The starting design is an antibody Fv modelled against the YabP/YqfC family sporulation protein from Brevibacillus, with its loops lying mostly across the target's strands. All structures and binding effects here, however plausible, are predictions rather than measurements.

Target: MSNKHELIMVNRNKVQVSGVKDIVSLDDTSITLETTNGFLEVSGEKLKVTNLNLETGEVSIIGEVVEIKYLT

Starting design: VH: EVQLQQSGPELVKPGASVKISCKASGYTSTIYYMNWVKQSHGKSLEWIGDILAYFGKTSYNQKFKARATLTVDKSSSTAYMELRSLTSEDSAVYYCVKTTNDGFFGDIMDVWGTGTTVTVSS VL: DIVMTQSPASLAVSLGQRATISCRASKSVTEYDENTLHWYQQKPGQPPKLLIYLASNLHSGVPVRFSGSGSGTDFTLNIHPVEEEDVATYYCQHSYDDTRTFGSGTKLEIK

Here is the predicted structure of the unmutated complex.
Amino acid sequence: MSNKHELIMVNRNKVQVSGVKDIVSLDDTSITLETTNGFLEVSGEKLKVTNLNLETGEVSIIGEVVEIKYLT
Amino acid sequence: EVQLQQSGPELVKPGASVKISCKASGYTSTIYYMNWVKQSHGKSLEWIGDILAYFGKTSYNQKFKARATLTVDKSSSTAYMELRSLTSEDSAVYYCVKTTNDGFFGDIMDVWGTGTTVTVSS
Amino acid sequence: DIVMTQSPASLAVSLGQRATISCRASKSVTEYDENTLHWYQQKPGQPPKLLIYLASNLHSGVPVRFSGSGSGTDFTLNIHPVEEEDVATYYCQHSYDDTRTFGSGTKLEIK
């Protein structure tokens, strides 16, 4: 298992995140993830987590992404 | 490898409620969304709603939203669907269905439960 | 909102021939560049079983004689060659915009 944190976004509507330790919060406009490299906020509309595997540290998100921000 | 075992058949009276269980075994690391689907005799399949077991977040087909409640007991890996105010039109087979994990589109229903027959008698 | 129309309602095909089942959506079911249309097989007395997801992807363990095609509003399931074990009802289903609607089904029989 890799401790690497990677973020891949395709067309602002598909986001793959690795190095995820936990999902802190989840709603249609904001998803906050705890990662090995800090807390990550994905903001937008119609957001949905489509894959969640905390053993591998992988999360997939679809929706209309507006902002991706690391929270200190 | 995941298997979904549902509770046995139910015979109920109009106006009553039913609560159907769906137990997951052969566990993968993630239960993404548990869906519930109705199949009436002589009719197609109808999606009732889903629940994200990790957070208990639910979505419902508007047709069922007033009468259906989806819950999950994570300690027993068991999902529940309660349907209230039953009428004869609710007589059907009810399935729980787990979505697949395929990366970007994990809302594809791939593992179906054994089905629970509900009969609403007069 | 989206009406799923399957045709034909029933189909009788000789062993070894091709079965073609059509599914039409009343509006496009393309979401985020994916055709959110799926196919299921239901044999008598059994739950439905996923065959094809996202219009053309064969689900694990499904024989290659099943194939799906189409985009937007028009989709096709093909079975070639048809075998006795394929006697079943086939359903299309979209998952567009967080809603899910099934077609009315196509019953396949061997003639």

Numbering is sequential along each chain. H: and L: mark the heavy and light chains, and unprefixed residues belong to the target. CDR-H3 sits centrally, with H:F104 against K14, V15 and Q16 and backbone hydrogen bonds to T50. CDR-H2 covers I23 and L26, while light-chain carboxylates pair with K14, K46 and K48. Each step mutates the template, the best design so far.

Step 1 is L:E34D in CDR-L1, and its predicted effect on binding is neutral. The shorter aspartate keeps glutamate's salt bridge to K14, so either length seems to serve. The template stays.

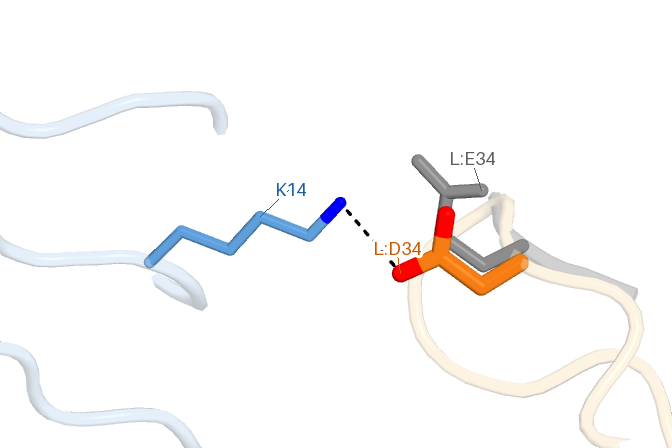
L:E34D beside K14, with the old side chain gray, the new one orange and the target blue. In every panel, a dashed line is a polar contact in that particular model; the text counts only contacts that most of the models share.

In step 2, the H:F105L variant shows essentially unchanged predicted binding and is not kept. This CDR-H3 side chain trades contact with K14 for contact with I62, plausibly an even hydrophobic exchange. Elsewhere, the L:D97 salt bridge to K46 lapses.

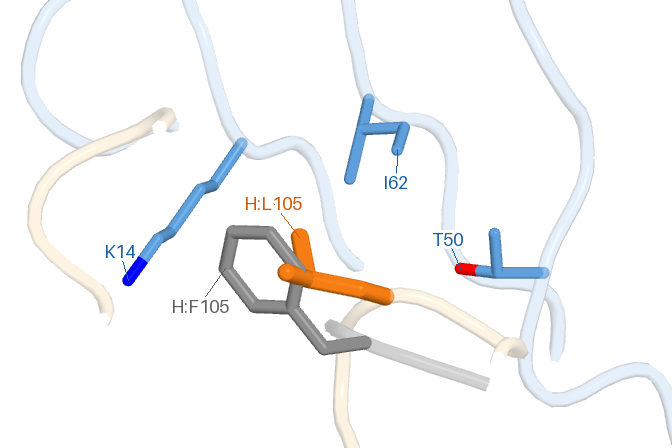
H:F105L with K14, T50 and I62.

Against the template, step 3's H:Y32E likely ties on computed binding. The CDR-H1 tyrosine has no stable target contact, whereas glutamate rests against L52. A charged side chain may gain little beside leucine, and tyrosine stays.

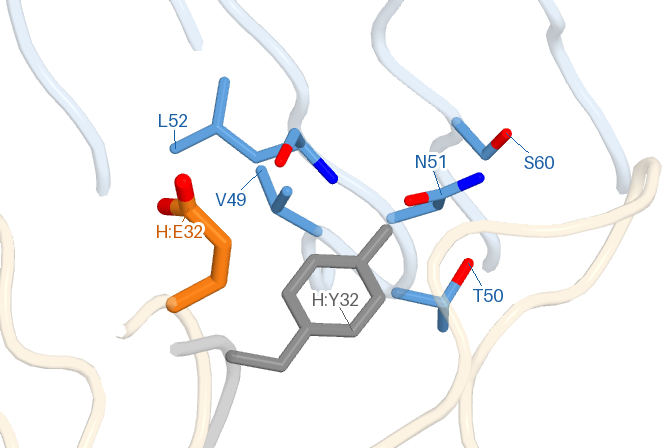
H:Y32E near V49, T50, N51 and L52.

For step 4, L:D97E in CDR-L3, the predicted effect is negligible. Glutamate only grazes K46 and K48, and both the K46 salt bridge and the neighbouring L:D98 bridge to K48 disappear. These pairs apparently contribute little. The template is unchanged.

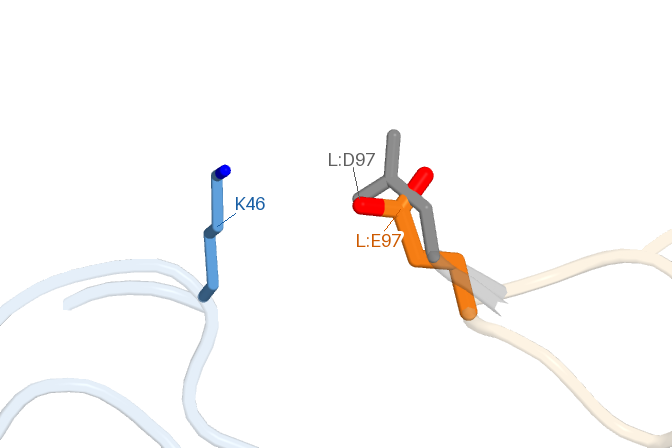
L:D97E beside K46.

In step 5, the H:D102S variant shows improved predicted binding and becomes the template. The CDR-H3 aspartate has no consistent target partner, serine merely brushes N51, and H:N101 loses its packing against N51. The contacts do not explain the gain, though removing an unpaired charge may lower the cost of shedding water.

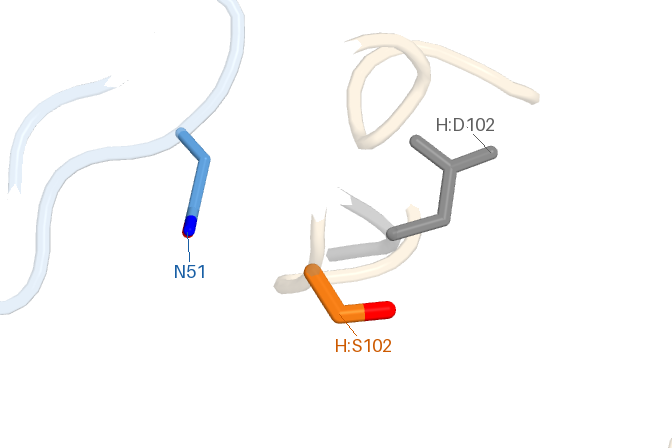
H:D102S beside N51.

Step 6's L:D33E likely beats the template on computed binding and is carried forward. In CDR-L1, aspartate hydrogen-bonds only to N11. Glutamate, one methylene longer, lies against N11, hydrogen-bonds to both N11 and N13, and forms a salt bridge with K14. The extra reach probably accounts for the gain.

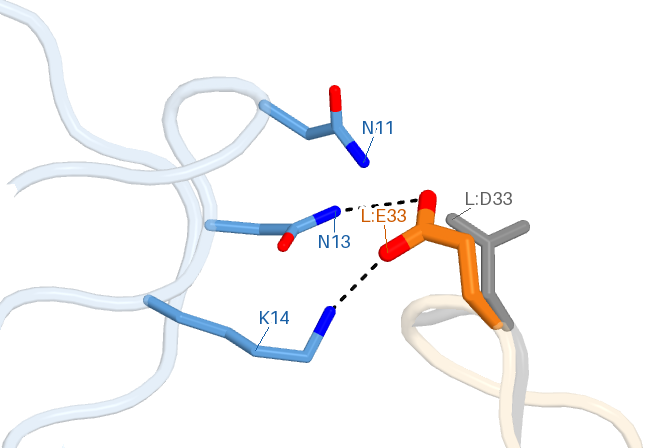
L:D33E with N11, N13 and K14.

For step 7, H:T100S, the predicted effect is neutral. Neither residue engages the target from this CDR-H3 position, so the methyl group seems unimportant to the interface. Threonine stays.

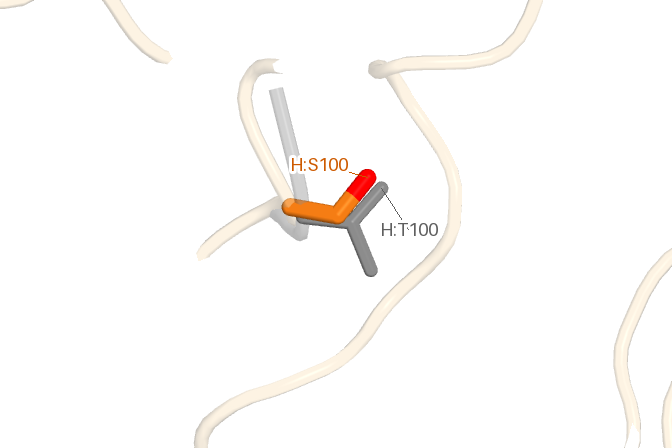
H:T100S, with no target residue close enough to draw.

In step 8, the variant combining H:K57S, L:Y32D and L:R100N shows sharply reduced predicted binding and is dropped. It cannot be placed reliably, so its contacts are unknown. In the template, H:K57 leans on L26, L:R100 sits near the like-charged K48, and L:Y32 covers N13, I62 and G63. Losing that ring may outweigh any relief of repulsion, but the three effects cannot be separated.

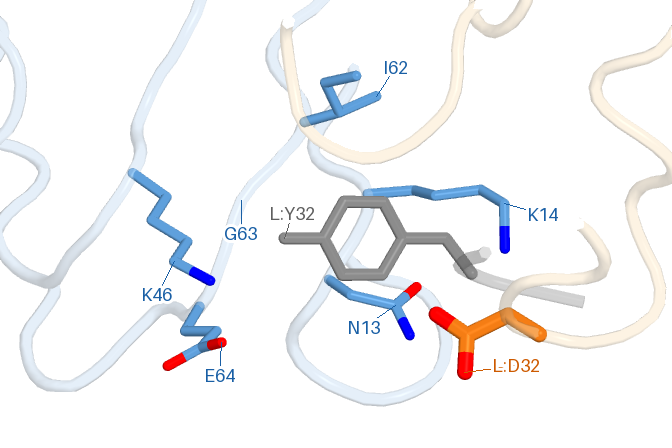
L:Y32D laid onto the template's pose, near N13, K14, I62 and G63.

Step 9 joins H:Y33F, H:N101G and L:D98G, which together likely win on computed binding. In CDR-H1, H:Y33 touches K48 and hydrogen-bonds to the V49 backbone, while phenylalanine instead lies along V49, T50 and N51. In CDR-H3, glycine replaces a loosely engaged asparagine and makes a backbone hydrogen bond to N51. L:G98 gives up a salt bridge to K48.

Nearby, H:T30 gains a hydrogen bond to E55 and H:Y32 settles against L52 and N53, although other contacts go, including the H:G103 bond to T50. Trimming side chains may let the loops seat better, but no single mutation can take the credit. All three enter the template.

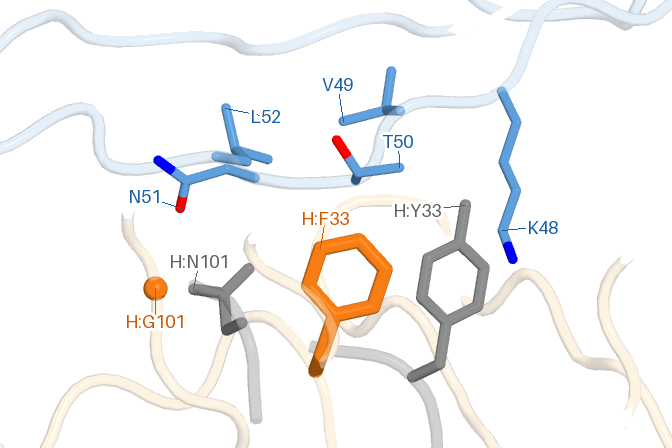
H:Y33F and H:N101G along K48, V49, T50, N51 and L52.

For step 10, H:G101F with H:M109F and L:E33D, the predicted effect is strongly unfavorable. H:F101 contacts N51 but loses glycine's backbone bond, and H:109 makes no lasting target contact either way. L:D33 gives up the polar network with N11, N13 and K14. That reversal of step 6 probably contributes, though its share is unknown. None is kept.

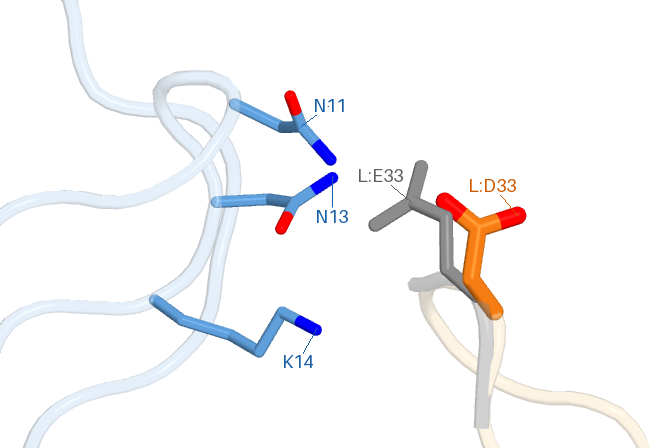
L:E33D with N11, N13 and K14.

In step 11, the H:S102T, H:F104Y and L:Y32N variant shows much weaker predicted binding and is discarded. No dependable bound arrangement emerges. In the template, H:S102 only skims N51, but H:F104 spans V10, K14, V15 and Q16, and L:Y32 covers N13 and I62 through E64. Making both aromatic sites more polar is a plausible cause, though neither change is isolated.

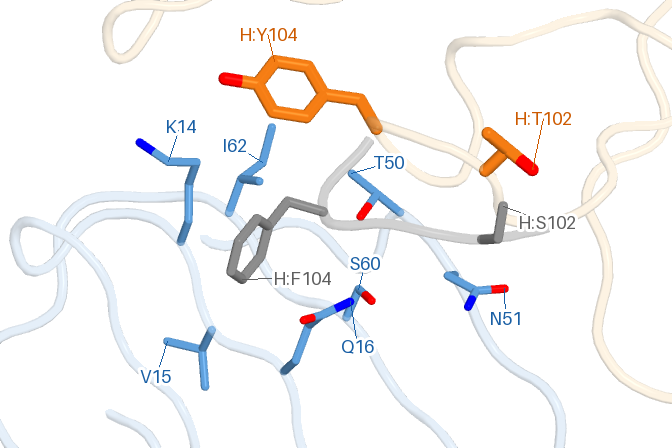
H:F104Y and H:S102T laid onto the template's pose, near K14, V15, Q16 and N51.

Against the template, step 12's H:G103I likely loses heavily on computed binding. The backbone hydrogen bond to S60 survives, but H:D107 loses its packing against T50, as does H:K57 against L26. A branched side chain may distort a CDR-H3 shape that glycine allows. Glycine stays.

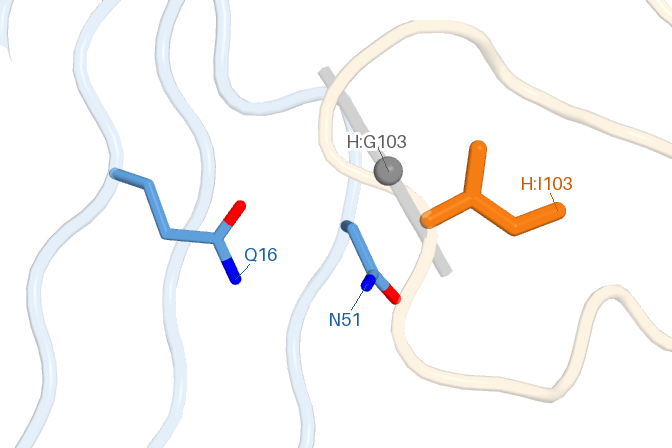
H:G103I with Q16 and N51.

For step 13, H:G101R, the predicted effect is unfavorable. Glycine's backbone hydrogen bond to N51 gives way to a glancing contact, suggesting that a long side chain hinders the loop's close approach. The template stands.

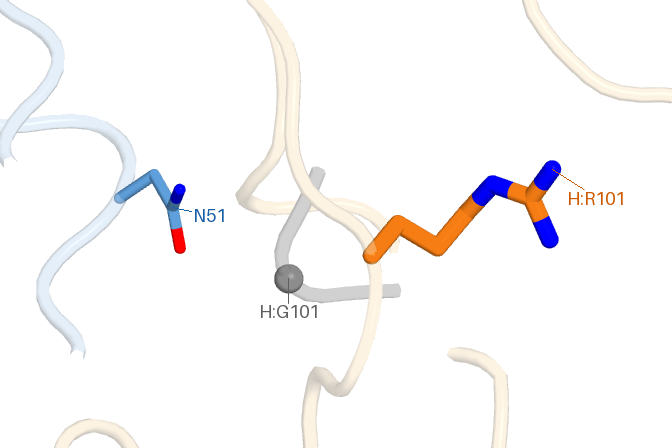
H:G101R beside N51.

In step 14, the H:L52T variant shows reduced predicted binding and is set aside. The CDR-H2 leucine lightly touches the target's L26 and L52, while threonine holds neither. H:T30 also loses its bond to E55, and packing lapses between H:Y54 and I23 and between H:K57 and L26. Leucine may therefore help position its neighbours.

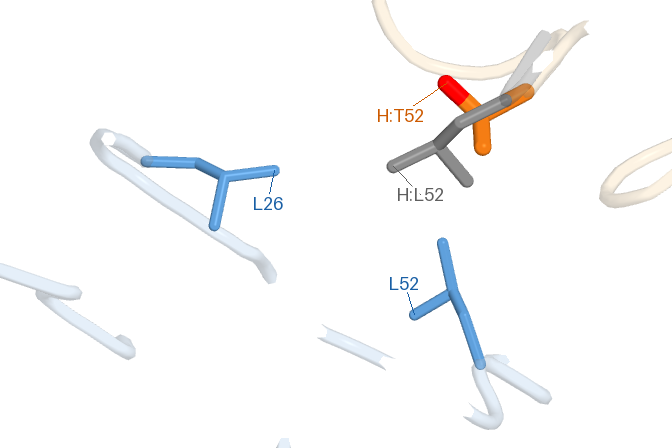
H:L52T near the target's L26 and L52.

Step 15's H:D107P likely falls far behind the template on computed binding. This CDR-H3 aspartate forms a salt bridge with K48, rests against T50 and shares a backbone-to-backbone hydrogen bond with it. Proline retains only faint contact with T50. It lacks both the charge and a backbone NH, and it stiffens the loop, any of which could matter. Aspartate stays.

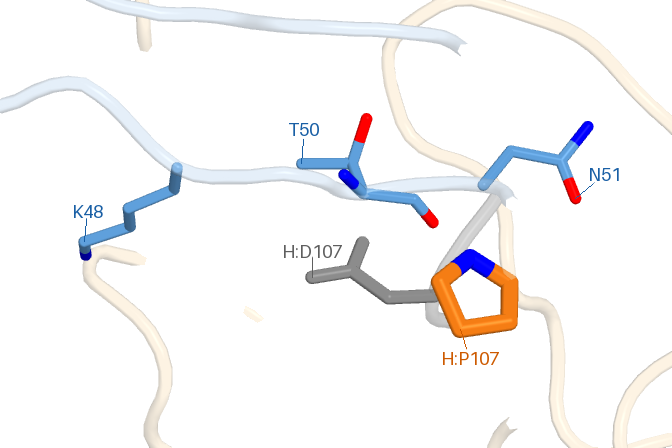
H:D107P with K48, T50 and N51.

For step 16, H:F33S with H:G101T and H:F104L, the predicted effect is severely unfavorable, and the template holds. The variant has no trustworthy placement. It removes the rings that cover V49 through N51 and K14 through Q16, and adds branching where glycine bonds to N51. Lost packing and crowding could both contribute.

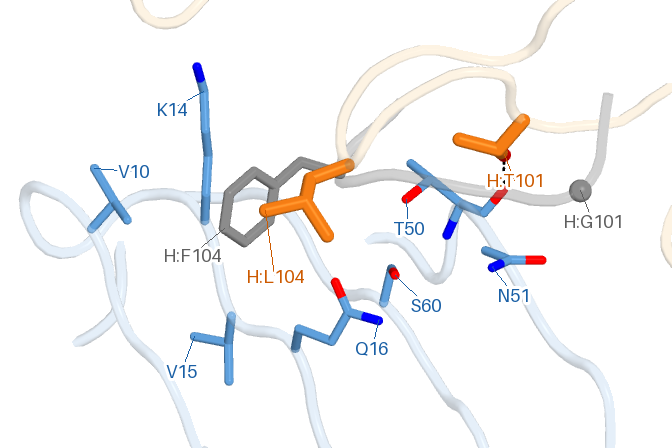
H:F104L and H:G101T near V10, K14, V15, Q16 and N51.

In step 17, the H:Y32L, H:L52V and H:Y54F variant shows greatly reduced predicted binding and is not kept. H:L32 touches N51 and L52 but lacks tyrosine's hydrogen bond to the L54 backbone. H:F54 keeps L52 and L54 but loses I23 and the hydrogen bond to D22. H:V52 loses leucine's light contacts, and the H:T30 bond to E55 goes. The missing hydroxyls may matter, though step 14 suggests that shortening H:L52 could also contribute.

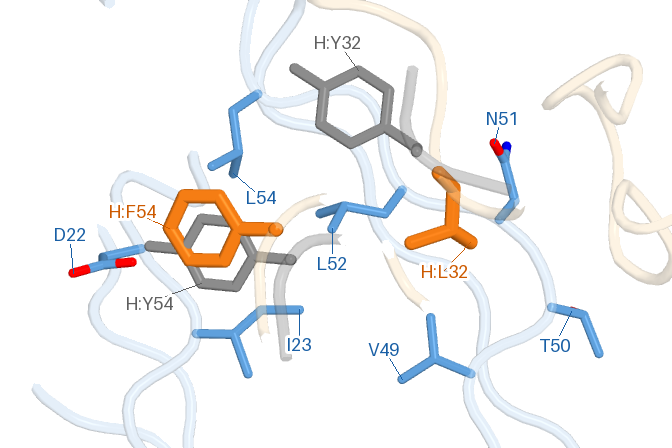
H:Y54F and H:Y32L near D22, I23, N51, L52 and L54.

The best design overall is the template from step 9, carrying H:Y33F, H:N101G, H:D102S, L:D33E and L:D98G. Its predicted binding is far better than the starting design's, and its interface is modelled with confidence.

Final design: VH: EVQLQQSGPELVKPGASVKISCKASGYTSTIYFMNWVKQSHGKSLEWIGDILAYFGKTSYNQKFKARATLTVDKSSSTAYMELRSLTSEDSAVYYCVKTTGSGFFGDIMDVWGTGTTVTVSS VL: DIVMTQSPASLAVSLGQRATISCRASKSVTEYEENTLHWYQQKPGQPPKLLIYLASNLHSGVPVRFSGSGSGTDFTLNIHPVEEEDVATYYCQHSYDGTRTFGSGTKLEIK

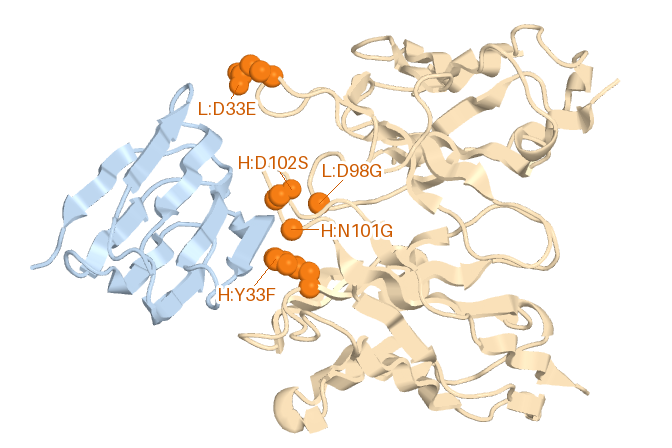
The final complex, with the target pale blue, the binder pale orange and side chains that differ from the start as orange spheres.

Against this target, the predictions favor a CDR-H3 whose backbone hydrogen-bonds to T50, N51 and S60, with glycine at H:101 and H:103, serine rather than aspartate at H:102, and aspartate at H:107 facing K48. Aromatic rings supply much of the surrounding contact: H:F33 along V49 through N51, H:F104 over V10 and K14 through Q16, H:F55 over I23 and L26, and L:Y32 around I62. Tyrosines at H:32 and H:54 combine packing with hydrogen bonds, and leucine at H:52 appears to support that side of the interface. At L:33, the predictions prefer glutamate, which is long enough to reach N11, N13 and K14.

The conservative swaps at L:34, L:97, H:100 and H:105 make little predicted difference. The changes to avoid are bulk at the two glycines, proline at H:107, a shorter side chain at H:52 and, on the evidence of combined mutations only, replacing the interface aromatics with smaller or more polar residues.